Interviewer: The target is a bacterial DUF302 domain-containing protein: MEAQGLKSLESRYSVHQTMDRLEELLRGKGIKIFARFDQAAEALAVGIAMPPMELLIFGDPKTGSPLMIKYPSLAIDLPLKALAWESEEKKVYLSFNSTDYFVGRHHVAGEPFKPVEGLLAQAVDEEPGPAQAKGR

The starting antibody Fv, numbered sequentially along each chain, is: VH: QITLKESGPTLVKPTQTLTLTCTVSGFPLTGYYINWIRQPPGKALEWLGVIMYNDHAAYNAAFMSRLTITKDNSKNQVVLTMNNMDPVDTATYYCARGSDESSRFAFGYWGQGTLVTVSS VL: DIQMTQSPSSLSASVGDRVTITCKASQDISNYLAWYQQKPGKAPKLLIYDASNRFTGVPDRFSGSGYGTDFTFTISSLQPEDIATYFCQQYSYQPFTFGQGTKLEIK

Computed backbone of the complex, before any changes:
Amino acid sequence: MEAQGLKSLESRYSVHQTMDRLEELLRGKGIKIFARFDQAAEALAVGIAMPPMELLIFGDPKTGSPLMIKYPSLAIDLPLKALAWESEEKKVYLSFNSTDYFVGRHHVAGEPFKPVEGLLAQAVDEEPGPAQAKGR
Amino acid sequence: QITLKESGPTLVKPTQTLTLTCTVSGFPLTGYYINWIRQPPGKALEWLGVIMYNDHAAYNAAFMSRLTITKDNSKNQVVLTMNNMDPVDTATYYCARGSDESSRFAFGYWGQGTLVTVSS
Amino acid sequence: DIQMTQSPSSLSASVGDRVTITCKASQDISNYLAWYQQKPGKAPKLLIYDASNRFTGVPDRFSGSGYGTDFTFTISSLQPEDIATYFCQQYSYQPFTFGQGTKLEIK
Repeated sequence: MEAQGLKSLESRYSVHQTMDRLEELLRGKGIKIFARFDQAAEALAVGIAMPPMELLIFGDPKTGSPLMIKYPSLAIDLPLKALAWESEEKKVYLSFNSTDYFVGRHHVAGEPFKPVEGLLAQAVDEEPGPAQAKGR
Repeated sequence: QITLKESGPTLVKPTQTLTLTCTVSGFPLTGYYINWIRQPPGKALEWLGVIMYNDHAAYNAAFMSRLTITKDNSKNQVVLTMNNMDPVDTATYYCARGSDESSRFAFGYWGQGTLVTVSS
Repeated sequence: DIQMTQSPSSLSASVGDRVTITCKASQDISNYLAWYQQKPGKAPKLLIYDASNRFTGVPDRFSGSGYGTDFTFTISSLQPEDIATYFCQQYSYQPFTFGQGTKLEIK
């Protein structure tokens, strides 16, 4: 069952490649990368081998700060996050909180994060970055 | 062509430190984990540890106190260092890569191996 | 540590025979099991991963099945070049562990 308020895009790249592409695209737009977590590496450190999974935390304080002033509760869900993960069928997905999630939870007017969704879509597609197929 | 090759000394005295280098080609070291596995003569393989994307390593607890794995992405090299060698550490040492980026611990690509003998 | 127990430890068969080797894990490892072939003086070669998937270039006479703790490796029609030691490996929990091997000989 798909999580409520979560949007997922299938990636033609591996988890690691998807996050490399996303990070490059975000940096190219001046969006700050706060952190990148390799969840599979963390799991292995405690003895559990899990499929590839990486979380990226990113944002633009210029856009986000005025929104948090207007909607203080929104700050619990910022900075923005994107999750690259692999299904049992070896398909790779990039998942993130939808516009409907922000509107429904925090009553945010409009679609202030819609431009970021465009960058997320580019990270999973072949243009404009170098084309690389996922390993399988 | 994907290749891995182990190099280093083949004879080590007890208490000395072993340093082995795995040189890889045919894939970017930045995108793949590299594992070290050994095989004592006539015995089962033993997984030693792995070096991951961000230079983080994970180790078999049985070797953790004396084992270090590092890498240099620009040189395509992964280095195993094992302190305080003992005759029971006599084995063929392999570096290995997973079959792809998803199957990181099903080892599809192996070096030829190097036999390390530990004796006085 | 998860112990991997293979059966039999050695096996003698004729060209064309169906050969079956089993591997039992001491704990549930889901399908995170690989099968390897190793010839004397050579590095292991991966044959099967995720219990049932053939690795690139592996002939279709090699197959695997199983889930949880009990796994089976099969050569449907033994060939002369299949003389080797075969062993399983779990990769569900570190340390990743290997079976002791099954030595396969041709009569």

Designer: Every structure and change in binding described here is a prediction, not a measurement.

Interviewer: Can you tell me whether heavy-chain Y33K improves or worsens binding?

Designer: It worsens predicted binding greatly. Heavy-chain Tyr33, in CDR-H1, only grazes target Asp38 and Ala41, yet with lysine there is no dependable model of the complex. A positive charge near an aspartate sounds attractive, but the ring may provide a shape that a flexible chain cannot. The starting design remains our reference, the best so far.

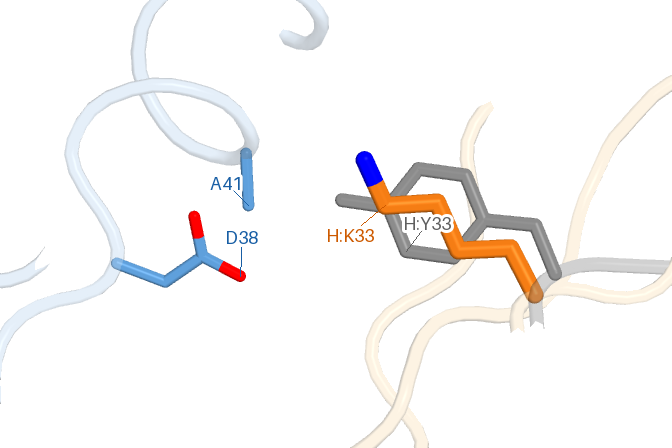
Heavy-chain Y33K near target Asp38 and Ala41, with the old side chain gray, the new one orange and target residues blue. Here and below, any dashes link polar atoms that lie close in one sampled model; the text follows the consensus of the predictions, so the two can differ.

Interviewer: Would light-chain S92F bind better or worse than the reference?

Designer: Worse, by prediction. Light-chain Ser92, in CDR-L3, forms a backbone-to-backbone hydrogen bond with target Ala49, while the phenylalanine variant cannot be placed with confidence. Although that bond needs no particular side chain, a bulky one may push the backbones out of register.

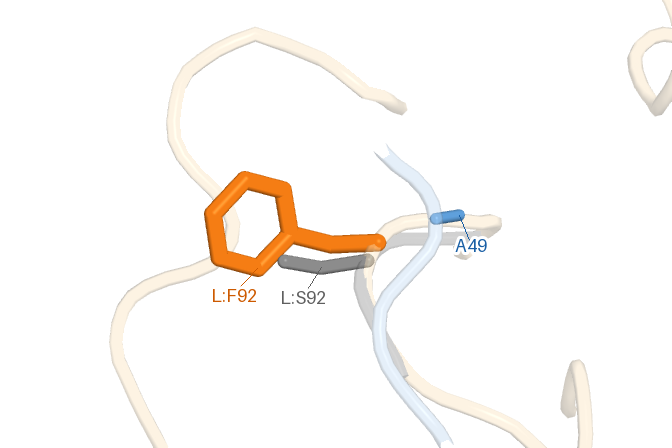
Light-chain S92F beside target Ala49.

Interviewer: Does light-chain S92Y retain less affinity than the reference?

Designer: Yes, it is predicted to retain far less. Again the binding geometry becomes uncertain, and with it the bond to target Ala49. Having a hydroxyl like serine's does not rescue the ring, which suggests that size is the trouble.

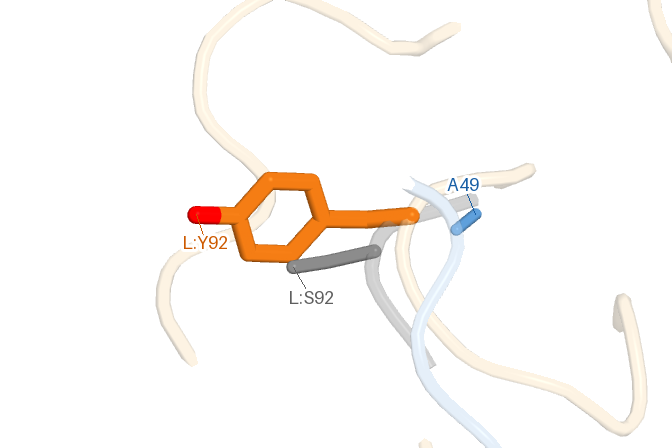
Light-chain S92Y beside target Ala49.

Interviewer: Were the binder to carry heavy-chain E101H, how would it fare?

Designer: Likely better, and this variant becomes the reference. Heavy-chain Glu101, in CDR-H3, rests against target Ser14 and hydrogen-bonds to it. Histidine keeps the packing without the bond. The gain may come from shedding a negative charge, which is costly to withdraw from water.

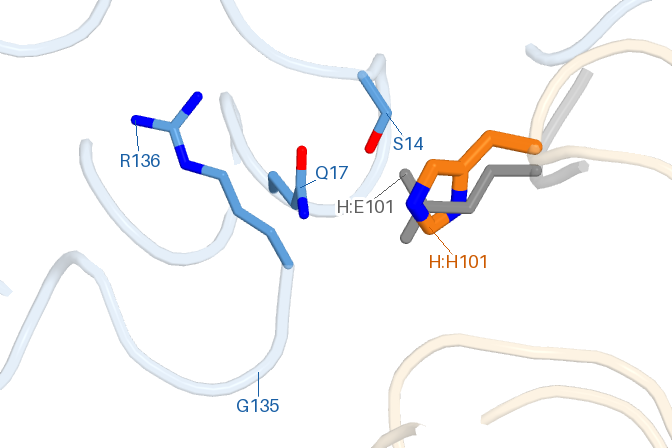
Heavy-chain E101H with target Ser14, Gln17, Gly135 and Arg136.

Interviewer: Might you tell me if heavy-chain Y32N makes this a weaker binder?

Designer: Yes, a weaker one in the model. Heavy-chain Tyr32, in CDR-H1, has no consistent contact with the target, and the asparagine variant gives no reliable complex. The contacts do not explain this loss, though the ring might support its own loop.

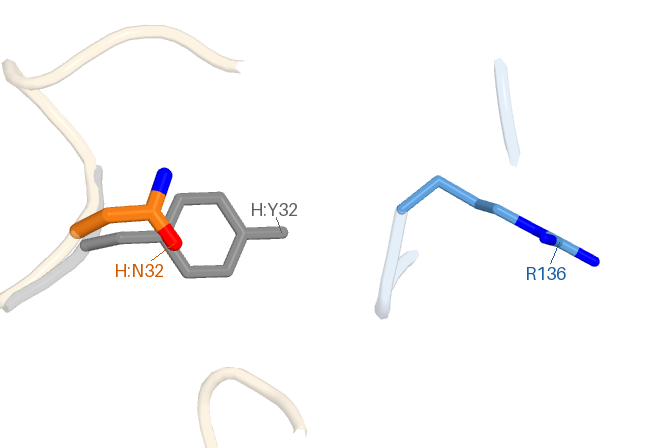
Heavy-chain Y32N with target Arg136.

Interviewer: Does heavy-chain Y33R improve or worsen binding?

Designer: It sharply worsens computed binding. In this reference, heavy-chain Tyr33 brushes target Asp38 and Ala40; with arginine, the antibody's placement is uncertain. Both long, positively charged replacements fare badly, so the tyrosine probably matters more than its faint contacts imply.

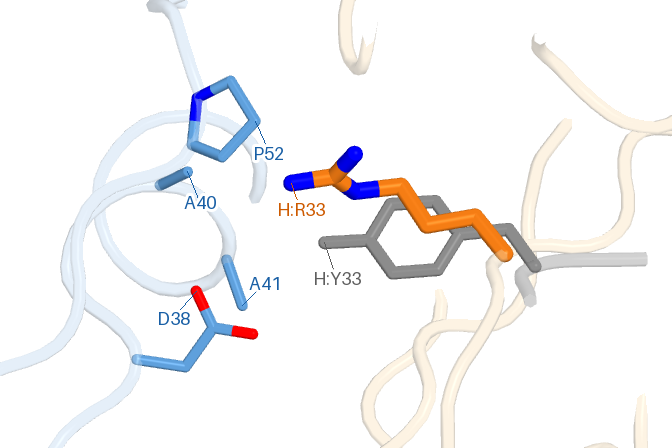
Heavy-chain Y33R with target Asp38, Ala40, Ala41 and Pro52.

Interviewer: Would heavy-chain H101Q bind better or worse than the reference?

Designer: Neither; it is predicted to be about the same, so histidine stays. Glutamine keeps the packing against target Ser14, restores the hydrogen bond and also reaches target Gln17, with no evident net benefit. Since glutamine resembles an uncharged glutamate, this step fits the idea that charge is glutamate's drawback here.

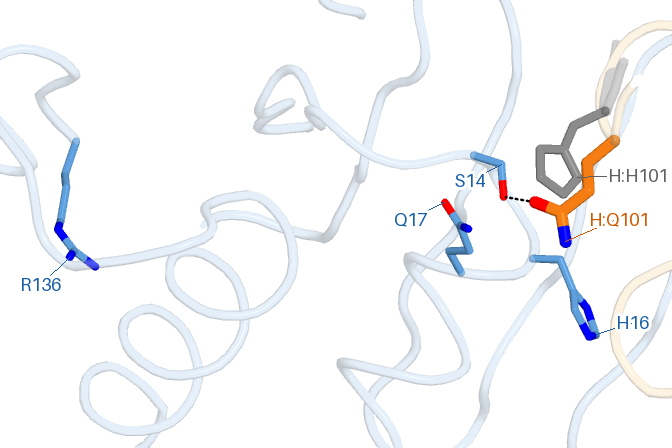
Heavy-chain H101Q with target Ser14, His16, Gln17 and Arg136.

Interviewer: Does light-chain Y32R retain less affinity than the reference?

Designer: No, it is predicted to hold more, and it joins heavy-chain His101 in the new reference. At this CDR-L1 position, tyrosine and arginine alike just skim target Pro51, so the contacts leave the improvement unexplained.

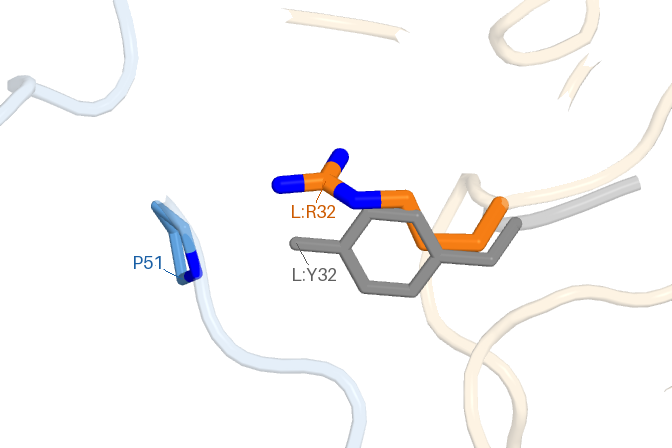
Light-chain Y32R beside target Pro51.

Interviewer: How would the binder fare with heavy-chain A58V?

Designer: Likely better than the reference, so this replacement is carried forward too. Heavy-chain Ala58, in CDR-H2, lies against target Leu44, and valine covers both Leu44 and Ala45 on that target helix. Heavy-chain Met52 gives up its own contact with target Leu44, but the broader nonpolar fit of valine plausibly outweighs that.

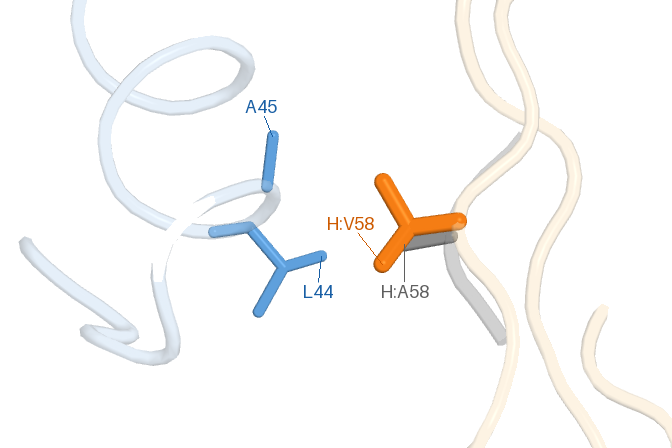
Heavy-chain A58V with target Leu44 and Ala45.

Interviewer: I wonder whether heavy-chain H101S makes this a weaker binder.

Designer: Yes, it is expected to be weaker. Histidine sits against target Ser14, whereas serine scarcely reaches target Ser14 and Pro52. Losing the negative charge is apparently not enough: the position also seems to need a side chain long enough to pack.

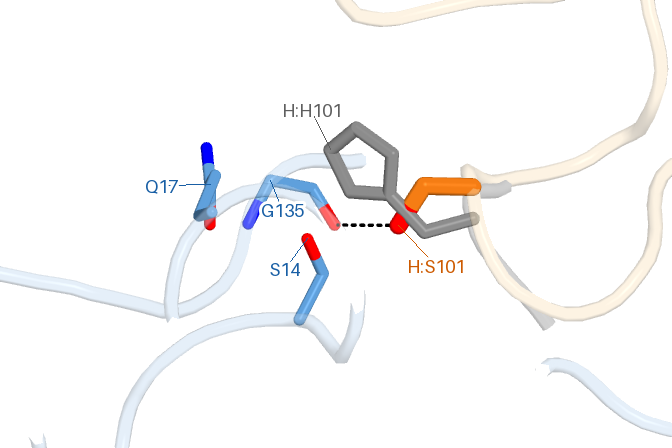
Heavy-chain H101S with target Ser14, Gln17 and Gly135.

Interviewer: Can you tell me whether light-chain F96Y improves or worsens binding?

Designer: It worsens predicted binding by a wide margin. Light-chain Phe96, in CDR-L3, nestles against target Leu44 and Ala49, and the tyrosine variant has no trustworthy bound structure. The only addition is a hydroxyl, which may find neither room nor a hydrogen-bond partner on this nonpolar patch.

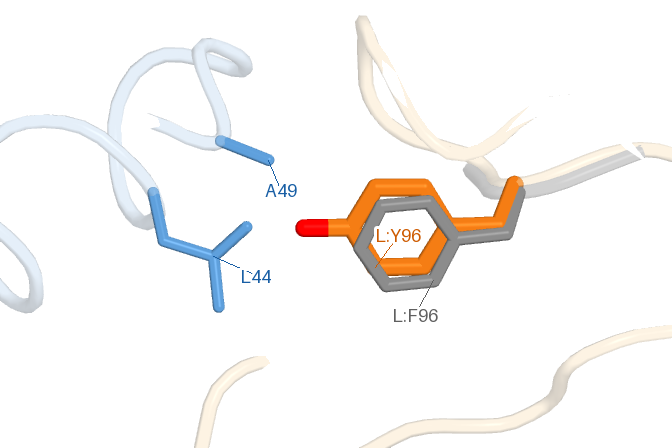
Light-chain F96Y, overlaid on the reference pose, with target Leu44 and Ala49.

Interviewer: Would heavy-chain V50Q bind better or worse than the reference?

Designer: Far worse, in the model. Heavy-chain Val50, in CDR-H2, makes only glancing contact with target Leu44, but glutamine leaves the complex unresolved. As in the previous step, I suspect a larger, more polar group is hard to accommodate beside that leucine.

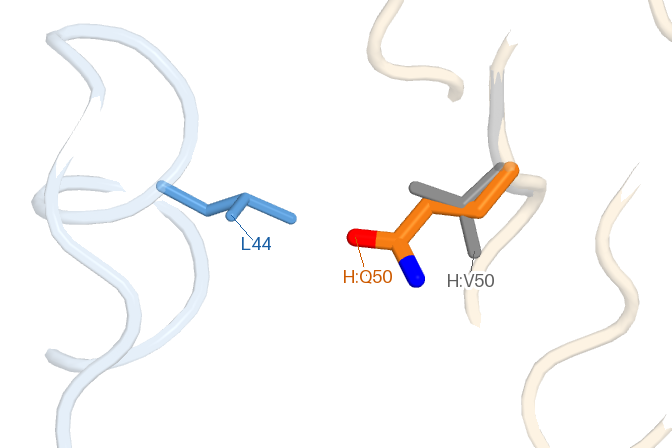
Heavy-chain V50Q, overlaid on the reference pose, with target Leu44.

Interviewer: Does heavy-chain R104K retain less affinity?

Designer: Yes, its computed affinity is lower. Heavy-chain Arg104, in CDR-H3, hydrogen-bonds to the backbone of target Met50 and leans on target Pro52. Lysine loses the bond and hardly meets the proline. With the charge unchanged, the difference probably lies in the reach and flat shape of arginine's guanidinium group.

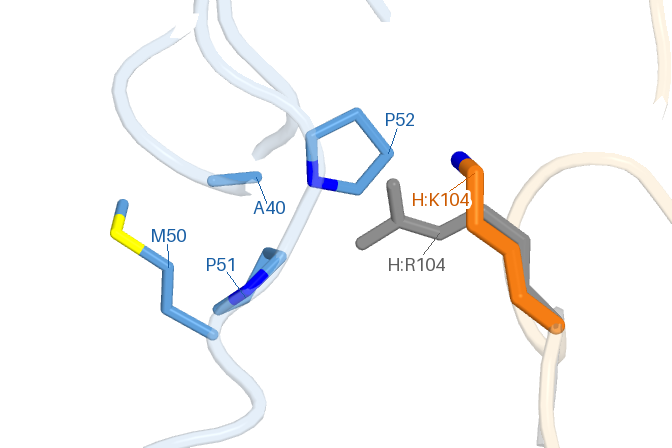
Heavy-chain R104K with target Ala40, Met50, Pro51 and Pro52.

Interviewer: Were the binder to carry heavy-chain Y53G, how would it fare?

Designer: Likely far worse than the reference. Heavy-chain Tyr53, in CDR-H2, presses against target His16, while glycine keeps no lasting contact. Heavy-chain Tyr33 gains a hydrogen bond to target Asp38, but that does not make up the loss. Besides removing the ring, glycine may loosen the loop.

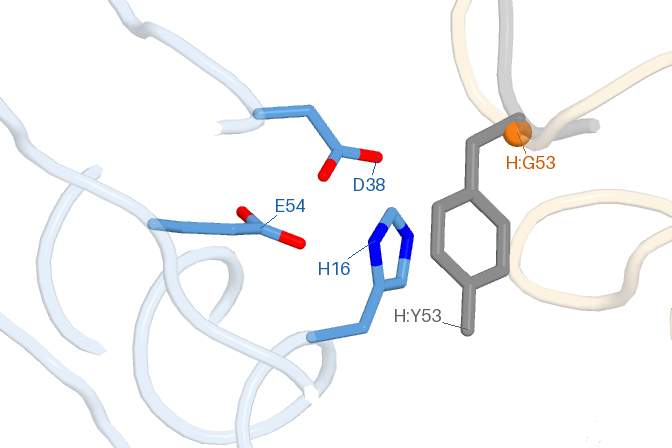
Heavy-chain Y53G with target His16, Asp38 and Glu54.

Interviewer: Might heavy-chain V58I make this a weaker binder?

Designer: Not weaker, just about equivalent by prediction, so valine stays. Both side chains cover target Leu44 and Ala45. Isoleucine's extra carbon finds no new partner, suggesting that valine already reaches the useful surface.

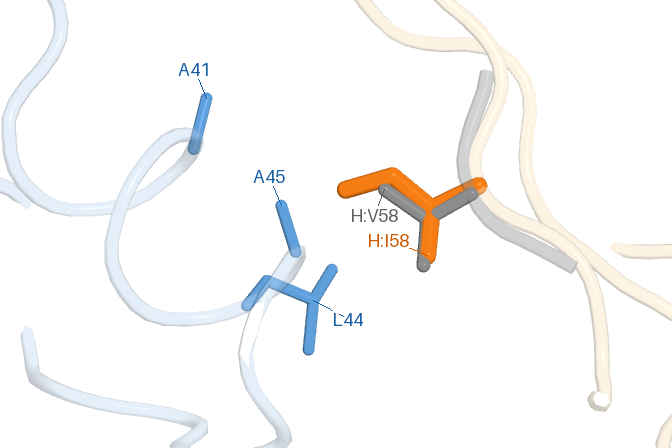
Heavy-chain V58I with target Ala41, Leu44 and Ala45.

Interviewer: Does heavy-chain F105G improve or worsen binding?

Designer: It severely worsens modelled binding. Heavy-chain Phe105, in CDR-H3, shares target Leu44 and Ala49 with light-chain Phe96. With glycine, no convincing bound arrangement emerges, presumably because removing the ring hollows out this hydrophobic cluster.

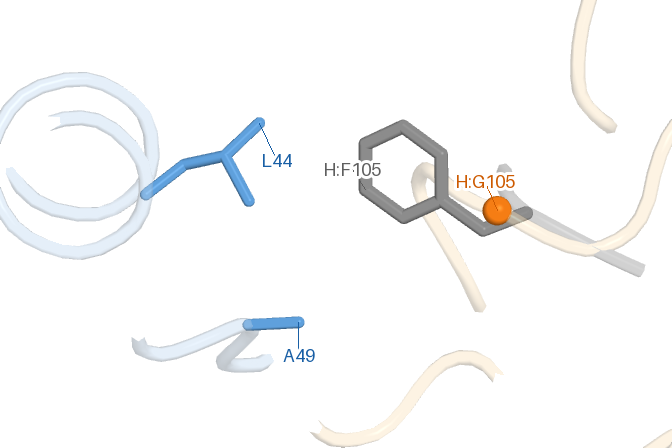
Heavy-chain F105G with target Leu44 and Ala49.

Interviewer: Which design comes out best overall?

Designer: The one carrying heavy-chain E101H, heavy-chain A58V and light-chain Y32R. It is predicted to bind far better than the start, with a confidently modelled interface. Its sequence is: VH: QITLKESGPTLVKPTQTLTLTCTVSGFPLTGYYINWIRQPPGKALEWLGVIMYNDHAVYNAAFMSRLTITKDNSKNQVVLTMNNMDPVDTATYYCARGSDHSSRFAFGYWGQGTLVTVSS VL: DIQMTQSPSSLSASVGDRVTITCKASQDISNRLAWYQQKPGKAPKLLIYDASNRFTGVPDRFSGSGYGTDFTFTISSLQPEDIATYFCQQYSYQPFTFGQGTKLEIK

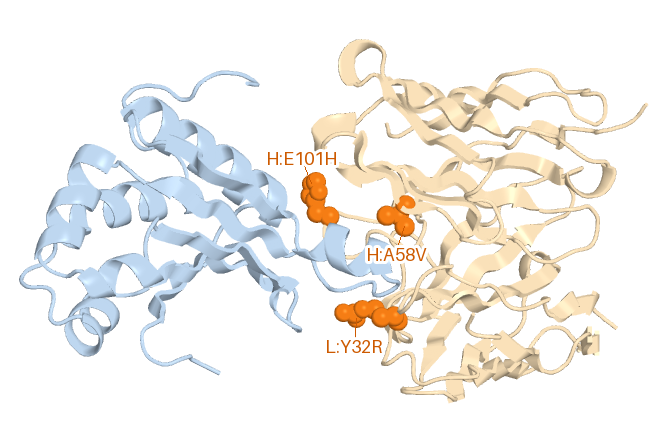
The whole final complex, with the target pale blue, the binder pale orange and the side chains that differ from the start as orange spheres.

Interviewer: What does this target want from a binder?

Designer: The predictions favor a close, nonpolar fit around target Leu44, Ala45 and Ala49. That means phenylalanine at heavy-chain 105 and light-chain 96, valine at heavy-chain 50, and valine or isoleucine at heavy-chain 58.

Around that cluster, they favor the small light-chain Ser92 where the backbones pair, heavy-chain Arg104 for target Met50 and Pro52, heavy-chain Tyr53 for target His16, and histidine or glutamine at heavy-chain 101 for target Ser14. They also prefer light-chain Arg32 and heavy-chain Tyr32 and Tyr33, despite little or no direct contact.

Other modelled contacts go untested by any replacement. Light-chain Asp50 forms a salt bridge with target Lys90, heavy-chain Ser102 hydrogen-bonds to target Glu86, and light-chain Gln94 bonds to the target backbone at Leu44 and Gly47. Heavy-chain Met52 rests on target Ala41, and light-chain Tyr93 on target Ile48.

The predictions argue against added polar groups in the hydrophobic cluster, aromatic bulk at light-chain 92, lysine or arginine at heavy-chain 33, glutamate or serine at heavy-chain 101, and glycine in place of a contacting ring. Even close substitutes, such as tyrosine for light-chain Phe96 or lysine for heavy-chain Arg104, are expected to cost affinity.